# Substitutions in an antibody Fv against a TIGR04323 family protein

The target is a sporadic carbohydrate cluster protein of the TIGR04323 family, from Alphaproteobacteria.

Target sequence: MAERAGHRGYIGARPLNGSRTPQHVQNIVIRDYARRKNLHYLLSAAEHTMPGSYMVLEDILDELPRLRGLILYSIFMLPPDEARRRKIYDRVLSEGCDLHAAVEEITLSSRDNIQAVEDILLVNKFATIL

Starting Fv, numbered sequentially along each chain: VH: QVQLQESGPGLVKPSETLSLTCTVSGFSISDHYIHWVRQAPGKGLEWLGVINGDGNAGYNTPFTSRLTISVDTSKNQFSLKLSSVTAADTAVYYCARRYYFGLDHWGQGTLVTVSS VL: EIVLTQSPDFQSVTPKEKVTITCRASQSVIVFLHWYQQKPDQSPKLLIKHASVLLSGIPSRFSGSGSGTDFTLTINSLEAEDAATYYCQQSSSPPPTFGQGTKLEIK

Here is the predicted structure of the unmutated complex.
């Protein structure tokens, strides 16, 4: 089988929960996360500013056969639709890869991790309402 | 079977609005992106814009004031309107699907000529 | 905006020869560079995704290489049906952009 490289970073310009973090800061956070987890960090790709765009994320998902995984700056960069998120999890896991979120310090490496990720997304939904 | 088909008038007068539709089948538009690309006769490919199934659109900078891309999900149709056309807008217009990577399926294209 | 510059613009080639087409990006596109073939009066056809990955059904005489800013499309033994215009396209940074095209003709 082909040698897999490392982890592709994923950053963006759209606000997350009302906050906009400069892209170079997002890269610093991802690089630090990768160093602490002993992951080989690759260059990050940046998502388009167009609302609802996940085109760059989808490029990374298509790159997965040549990667060990991907590192999101934040878990809240995933699509808001649960069915769409589950397709992403299935794609990552079917390639033998993992998915990380640097800000939240979470890892999805098996189907057992899916509920924990979804719980974090649900808790934030409640916090925003309250 | 993924299919895209452009349609619209072949002739448009200068200063008027060019109006095209792209009818799609064989995939769910909610998970995909439709791009519009044009090609002037004997020239290269020029990207115009993109839309997702929720109606969010992005435009190439030179066209932001003249171009509108929209979707009608009930008809599986995407629309392009380009206002204030000139002879420079004469081209073959394509719609193309993006799914995970490049533009993997293209319509056959429709020639639009801008002439009096 | 990322400008893609192809070389050459035009090449007249003999069957069985090796053909090399280059695409240079004005800034890094990582590996998010794709190659299309367009035959006369036809829509473009995606040949290669992510610099080097051949799409299903594309003949093995086609290959791609490169990362960052410099990319190459190679046809190792040209066939008559390969006469077409070839375009590179980047998807790394909006707007997506195409190279100006490279036209291959048979001598």
């Amino acid at each position: 089988m082909a040698e897999r490289a490392g982890h592709r970073g994923y950053i963006g310009a759209r606000p997350l929960n009302g906050s906009r973090t400069p892209q170079h800061v997002q890269n610093i956070v991802i690089r630090d996360y990768a160093r602490r987890k002993n992951l080989h960090y690759l260059l990050s790709a940046a998502e388009h500013t167009m609302p609802g765009s996940y085109m760059v994320l989808e490029d990374i998902l298509d790159e997965l056969p040549r990667l060990r995984g991907l590192i999101l700056y934040s878990i809240f960069m995933l699509p808001p639709d649960e069915a769409r998120r589950r397709k992403i999890y299935d794609r990552v896991l079917s390639e033998g890869c993992d998915l990380h979120a640097a800000v939240e310090e979470i890892t999805l490496s098996s189907r057992d991790n899916i509920q924990a990720v979804e719980d974090i997304l649900l808790v934030n939904k409640f916090a925003t309402i309250l | 079977q993924v299919q895209l088909q452009e349609s619209g008038p072949g002739l448009v007068k200068p200063s008027e609005t060019l109006s095209l539709t792209c009818t799609v089948s064989g995939f769910s538009i909610s998970d995909h992106y439709i791009h519009w690309v044009r090609q002037a006769p004997g020239k290269g490919l020029e990207w115009l814009g993109v839309i997702n199934g929720d109606g969010n659109a992005g435009y190439n900078t030179p066209f932001t004031s003249r171009l509108t891309i929209s979707v009608d999900t009930s008809k599986n149709q995407f629309s392009l309107k380009l206002s204030s056309v000139t002879a420079a807008d004469t081209a073959v217009y394509y719609c193309a699907r993006r799914y995970y990577f490049g533009l993997d399926h293209w319509g056959q294209g429709t020639l639009v000529t801008v002439s009096s | 905006e990322i400008v893609l510059t192809q070389s050459p613009d035009f090449q007249s080639v003999t069957p069985k020869e090796k053909v090399t087409i280059t695409c240079r990006a004005s800034q890094s596109v990582i590996v998010f560079l794709h190659w299309y073939q367009q035959k006369p009066d036809q829509s473009p056809k995606l040949l290669i995704k992510h610099a080097s990955v051949l799409l299903s059904g594309i003949p093995s005489r086609f290959s791609g290489s490169g990362s960052g800013t410099d990319f190459t499309l190679t046809i190792n033994s040209l066939e008559a049906e390969d006469a077409a215009t070839y375009y590179c396209q980047q998807s790394s940074s909006p707007p997506p952009t195409f190279g100006q095209g490279t036209k291959l003709e048979i001598k």

None of these binders has been made or tested; all structures and binding effects are predictions.

## The VH loops

Round 1 puts VH F101L into the starting sequence, and predicted binding is severely impaired. VH Phe101, in CDR-H3, only grazes the target's Asp59 and Asp62, yet with leucine the Fv cannot be placed reliably on the target. Such light contacts do not explain so large a loss. Phenylalanine stays.

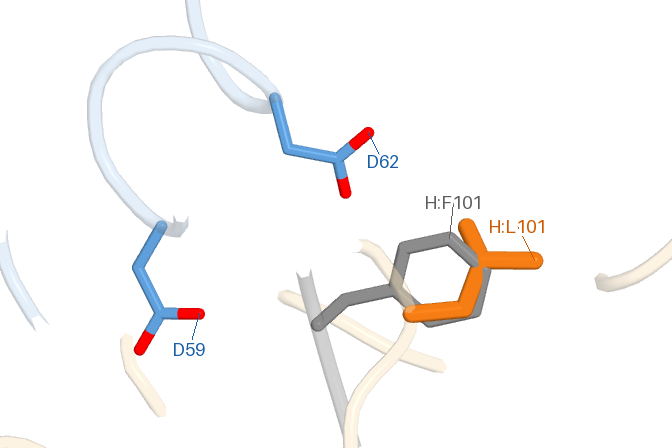
VH F101L, with the old side chain in gray, the new one in orange, and target Asp59 and Asp62 in blue. The close-ups each come from a single predicted structure, whose polar contacts are dashed; the text follows the consensus of the predictions, so the two can differ.

In round 2, the VH Y33F variant's predicted affinity falls sharply. VH Tyr33, in CDR-H1, rests against target Met50 and Met55 and hydrogen-bonds to the target's Arg84 and Tyr54 backbone. Phenylalanine yields no dependable model of the complex. Since it lacks only the hydroxyl, those hydrogen bonds probably anchor the loop, and tyrosine is retained.

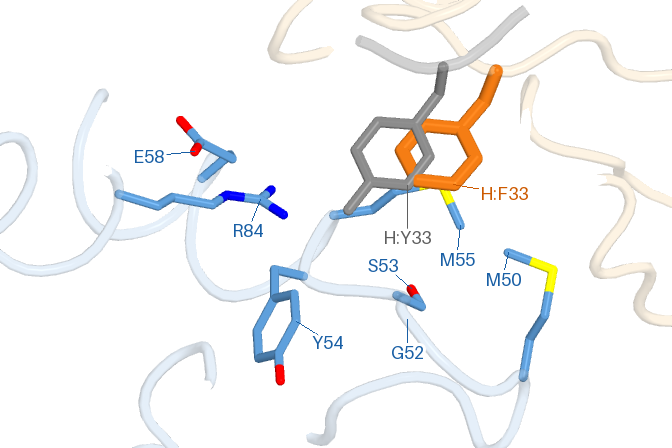
VH Y33F among target Met50, Tyr54, Met55 and Arg84.

Round 3, VH F101S, probably gives a better binder. Where phenylalanine merely brushes target Asp59 and Asp62, serine hydrogen-bonds to both, and neighboring VH Tyr100 gains contact with Asp62. A small hydrogen-bond donor seems to suit these carboxylates better than either hydrophobic side chain. This variant becomes the parent sequence, on which further substitutions are made.

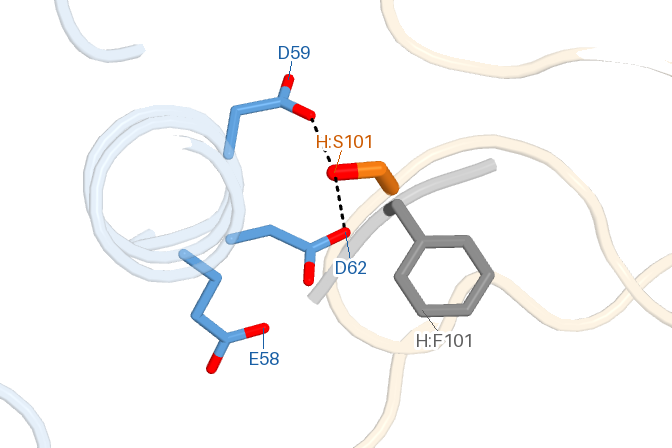
VH F101S beside target Glu58, Asp59 and Asp62.

## The VL loops

Following VL I30E in round 4, the modelled complex is about equally stable. VL Ile30, in CDR-L1, lies against target Leu43 and Ala45. Glutamate keeps the Leu43 contact and forms a salt bridge with target Arg8, which VL Phe32 now also touches. The cost of stripping water from the charges may cancel the gain. The parent sequence is unchanged.

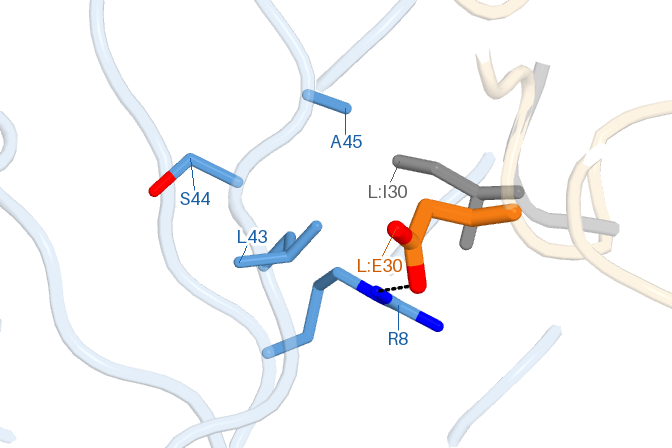
VL I30E near target Arg8, Leu43, Ser44 and Ala45.

With VL S52T in round 5, the Fv is predicted to bind about as tightly as before. Neither residue holds a steady target contact at this CDR-L2 position, so the added methyl group presumably has little to act on. Serine stays.

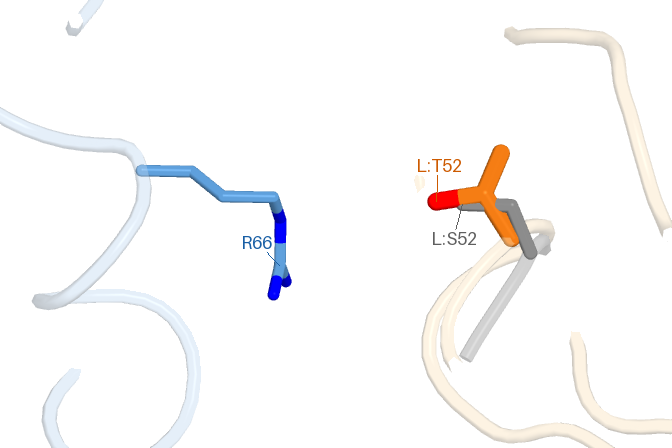
VL S52T and target Arg66.

Introduced in round 6, VL I30Y leaves predicted binding much the same. Tyrosine keeps isoleucine's contacts, reaches target Arg8 and Ser44, and hydrogen-bonds to the Ser44 backbone. Nearby, VL Val31 gains contact with target Arg66, VL His50 loses its hydrogen bond to that arginine, and VL Phe32 trades target Ala45 for Ile60. These gains and losses may offset one another, and the substitution is not kept.

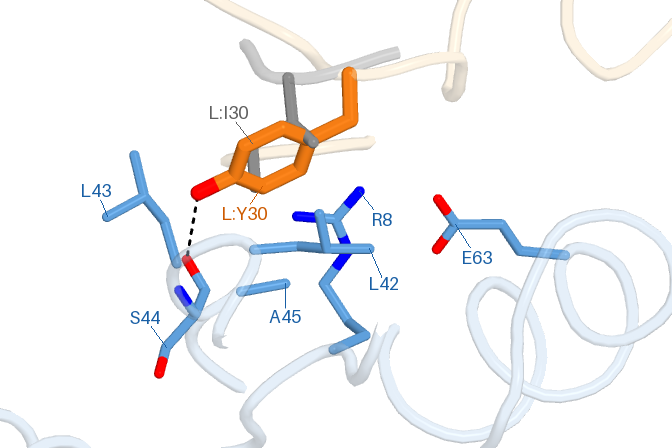
VL I30Y alongside target Arg8, Leu43, Ser44 and Ala45.

In round 7, the VL P94L variant's predicted affinity increases. Both residues sit against target His48 from CDR-L3. Elsewhere, VH Tyr33 loses contact with target Met50, and VL His50 loses a hydrogen bond to target Arg66, so the contacts alone do not account for the improvement. Leucine may fit the histidine ring better or relax the loop. It joins VH Ser101 in the parent sequence.

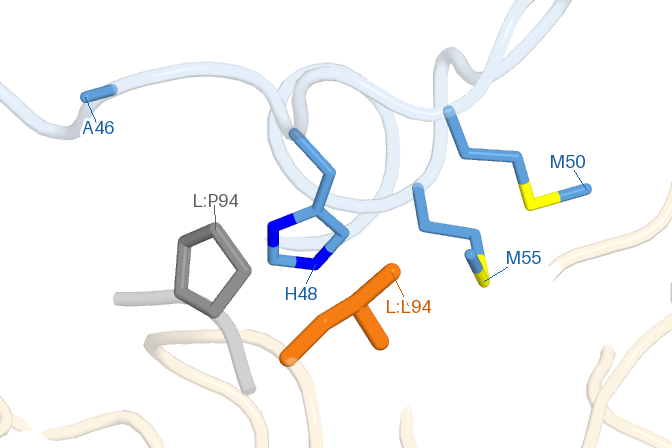
VL P94L with target Ala46, His48, Met50 and Met55.

## Around target Asp59 and the flanking loops

Round 8, VH R98Y, is predicted to be roughly neutral. VH Arg98, in CDR-H3, forms a salt bridge with target Asp59, leans on target Met55 and hydrogen-bonds to its backbone. Tyrosine keeps the Met55 packing and hydrogen-bonds to Asp59. VH Ser101 loses its bond to that aspartate, while VH Tyr100 gains a backbone-to-backbone bond with it and VH Tyr33 meets target Ser53. Packing plus a donor may matter more here than charge, but arginine remains.

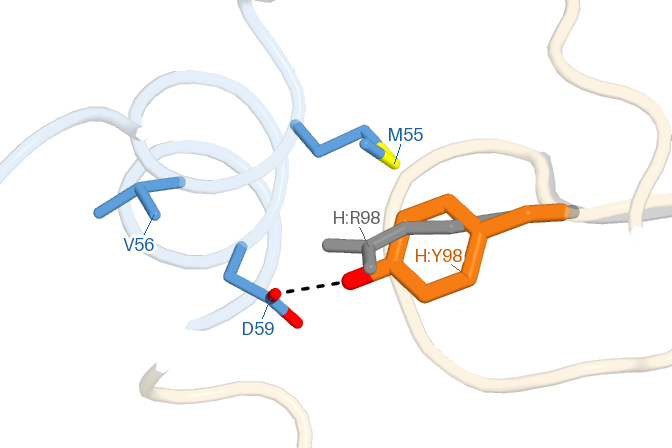
VH R98Y beside target Met55, Val56 and Asp59.

Following VL I30W in round 9, the modelled complex is far less stable. Isoleucine touches target Ala45 in the current parent sequence, whereas tryptophan touches Ser44. A new bond from the VH Ser101 backbone to target Asp62 does not compensate. Since glutamate and tyrosine are tolerated, the broader indole may exceed the available room. Isoleucine stays.

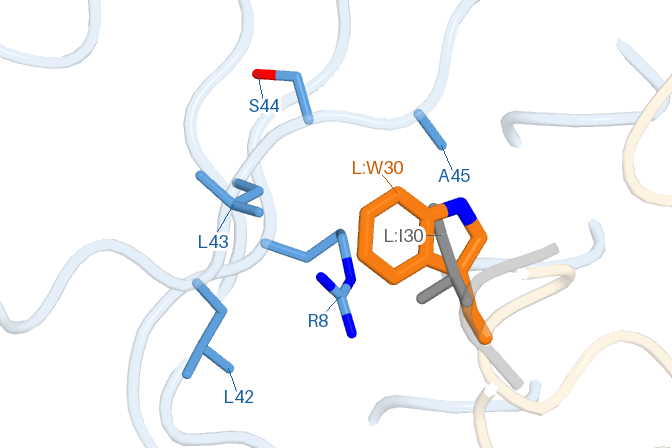
VL I30W near target Arg8, Leu43, Ser44 and Ala45.

With VL H50Y in round 10, the Fv is expected to bind much less tightly. VL His50, in CDR-L2, contacts target Asp59, Asp62 and Glu63, hydrogen-bonds to Asp59, and bonds through its backbone to target Arg66. Tyrosine retains only the Asp62 contact, suggesting that its larger ring fits this acidic helix poorly. VH Tyr33 gains contact with target Ser53, and the VH Tyr100 and Ser101 backbones bond to target Glu58 and Asp62, respectively, without making up the loss. The substitution is dropped.

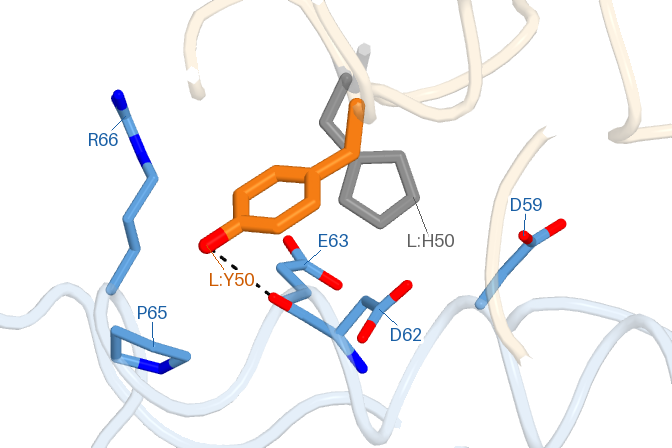
VL H50Y facing target Asp59, Asp62, Glu63 and Arg66.

Placed in the parent sequence in round 11, VH G53S does not appreciably alter predicted binding. Neither glycine nor serine steadily engages the target from this CDR-H2 position. VH Asp31 gains packing and a salt bridge with target Arg84, to no evident benefit, and glycine is retained.

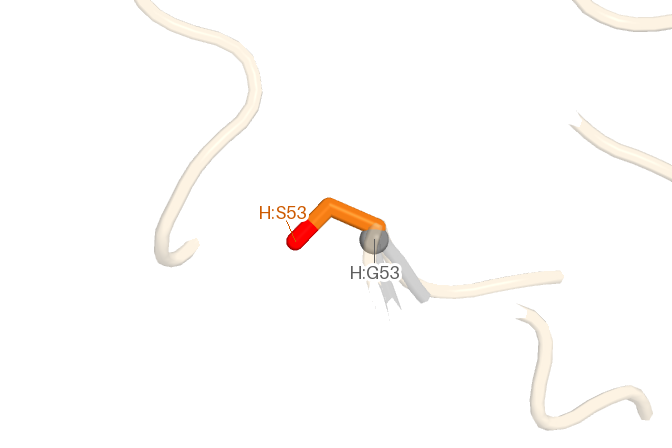
VH G53S, with no target residue close enough to draw.

In round 12, the VL L94K variant's predicted affinity decreases. Lysine still lies against target His48, and hydrogen bonds appear from the VH Ser101 backbone to target Asp62 and from VL His50 to the target's Asp59 backbone. No lost contact explains the decline, but partly burying a charge may be costly where nonpolar leucine sits comfortably. Leucine stays.

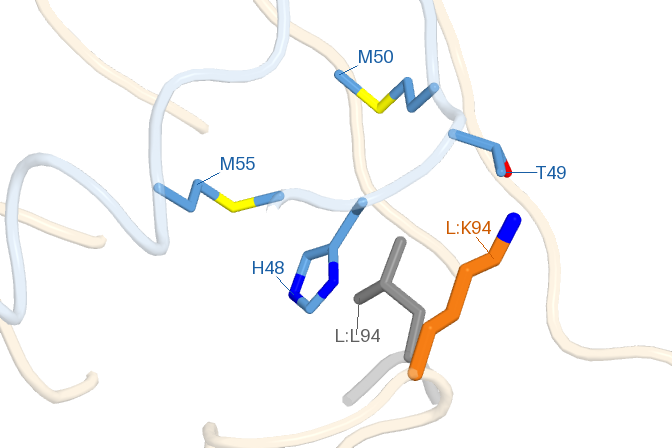
VL L94K with target His48, Thr49, Met50 and Met55.

Round 13 combines VL H50I and VL P96Y, and the prediction is a better binder. Isoleucine gives up histidine's hydrogen bond to target Asp59 but preserves the packing against target Asp59, Asp62 and Glu63, along with the backbone bond to target Arg66. In CDR-L3, VL Pro96 has no steady contact, while tyrosine lightly brushes target His48 and Met55. VH Asn52 also gains contact with target Met50, and the VH Ser101 backbone bonds to target Asp62. A closer overall fit is plausible, but neither substitution is tested alone, so neither can take the credit. Both enter the parent sequence.

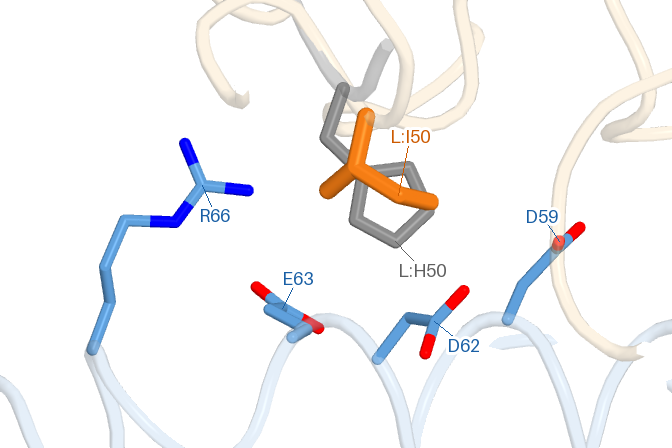
VL H50I facing target Asp59, Asp62, Glu63 and Arg66.

Following VH A57T and VH Y100F in round 14, the modelled complex is about as stable as before. In CDR-H2, alanine skims target Met50, and threonine adds only a faint contact with target Pro51. In CDR-H3, phenylalanine preserves tyrosine's packing against target Glu58, Leu61, Asp62 and Arg91. The ring therefore seems more important than its hydroxyl, in contrast to VH Tyr33, although paired substitutions could mask each other. Neither is kept.

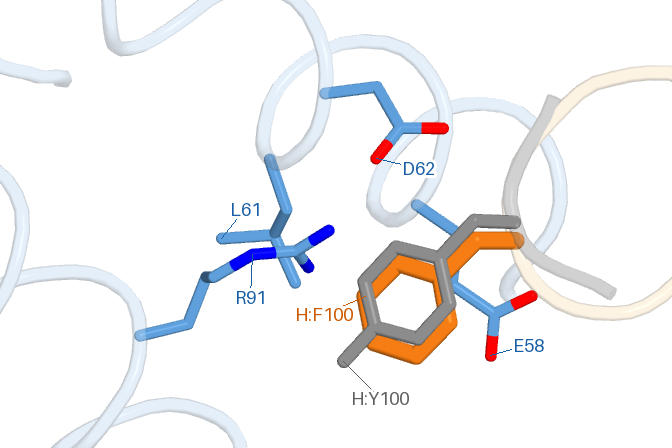
VH Y100F among target Glu58, Leu61, Asp62 and Arg91.

## The interface as a whole

The best design carries VH F101S with VL H50I, P94L and P96Y, and it is predicted to bind far better than the start, with a confidently modelled interface.

Final Fv: VH: QVQLQESGPGLVKPSETLSLTCTVSGFSISDHYIHWVRQAPGKGLEWLGVINGDGNAGYNTPFTSRLTISVDTSKNQFSLKLSSVTAADTAVYYCARRYYSGLDHWGQGTLVTVSS VL: EIVLTQSPDFQSVTPKEKVTITCRASQSVIVFLHWYQQKPDQSPKLLIKIASVLLSGIPSRFSGSGSGTDFTLTINSLEAEDAATYYCQQSSSLPYTFGQGTKLEIK

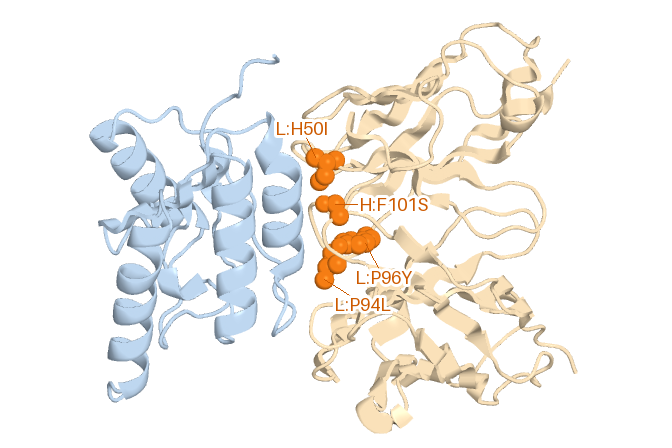
The final complex, with the target in pale blue, the Fv in pale orange, and side chains that differ from the start as orange spheres.

The predictions favor a binder that surrounds the target's Asp59 and Asp62 with polar partners. VH Ser101 reaches both, VH Arg98 and VL Ser91 engage Asp59, and VL Lys49 pairs with Asp62. Tyrosine serves about as well as arginine at VH 98. Around this center, the predictions favor tyrosine with its hydroxyl at VH 33, an aromatic ring at VH 100, nonpolar leucine at VL 94 against target His48, and VL Ile50 together with VL Tyr96.

They argue against leucine or phenylalanine at VH 101, phenylalanine at VH 33, tyrosine at VL 50, lysine at VL 94 and tryptophan at VL 30. That last position accepts glutamate or tyrosine, but their extra contacts bring no predicted gain.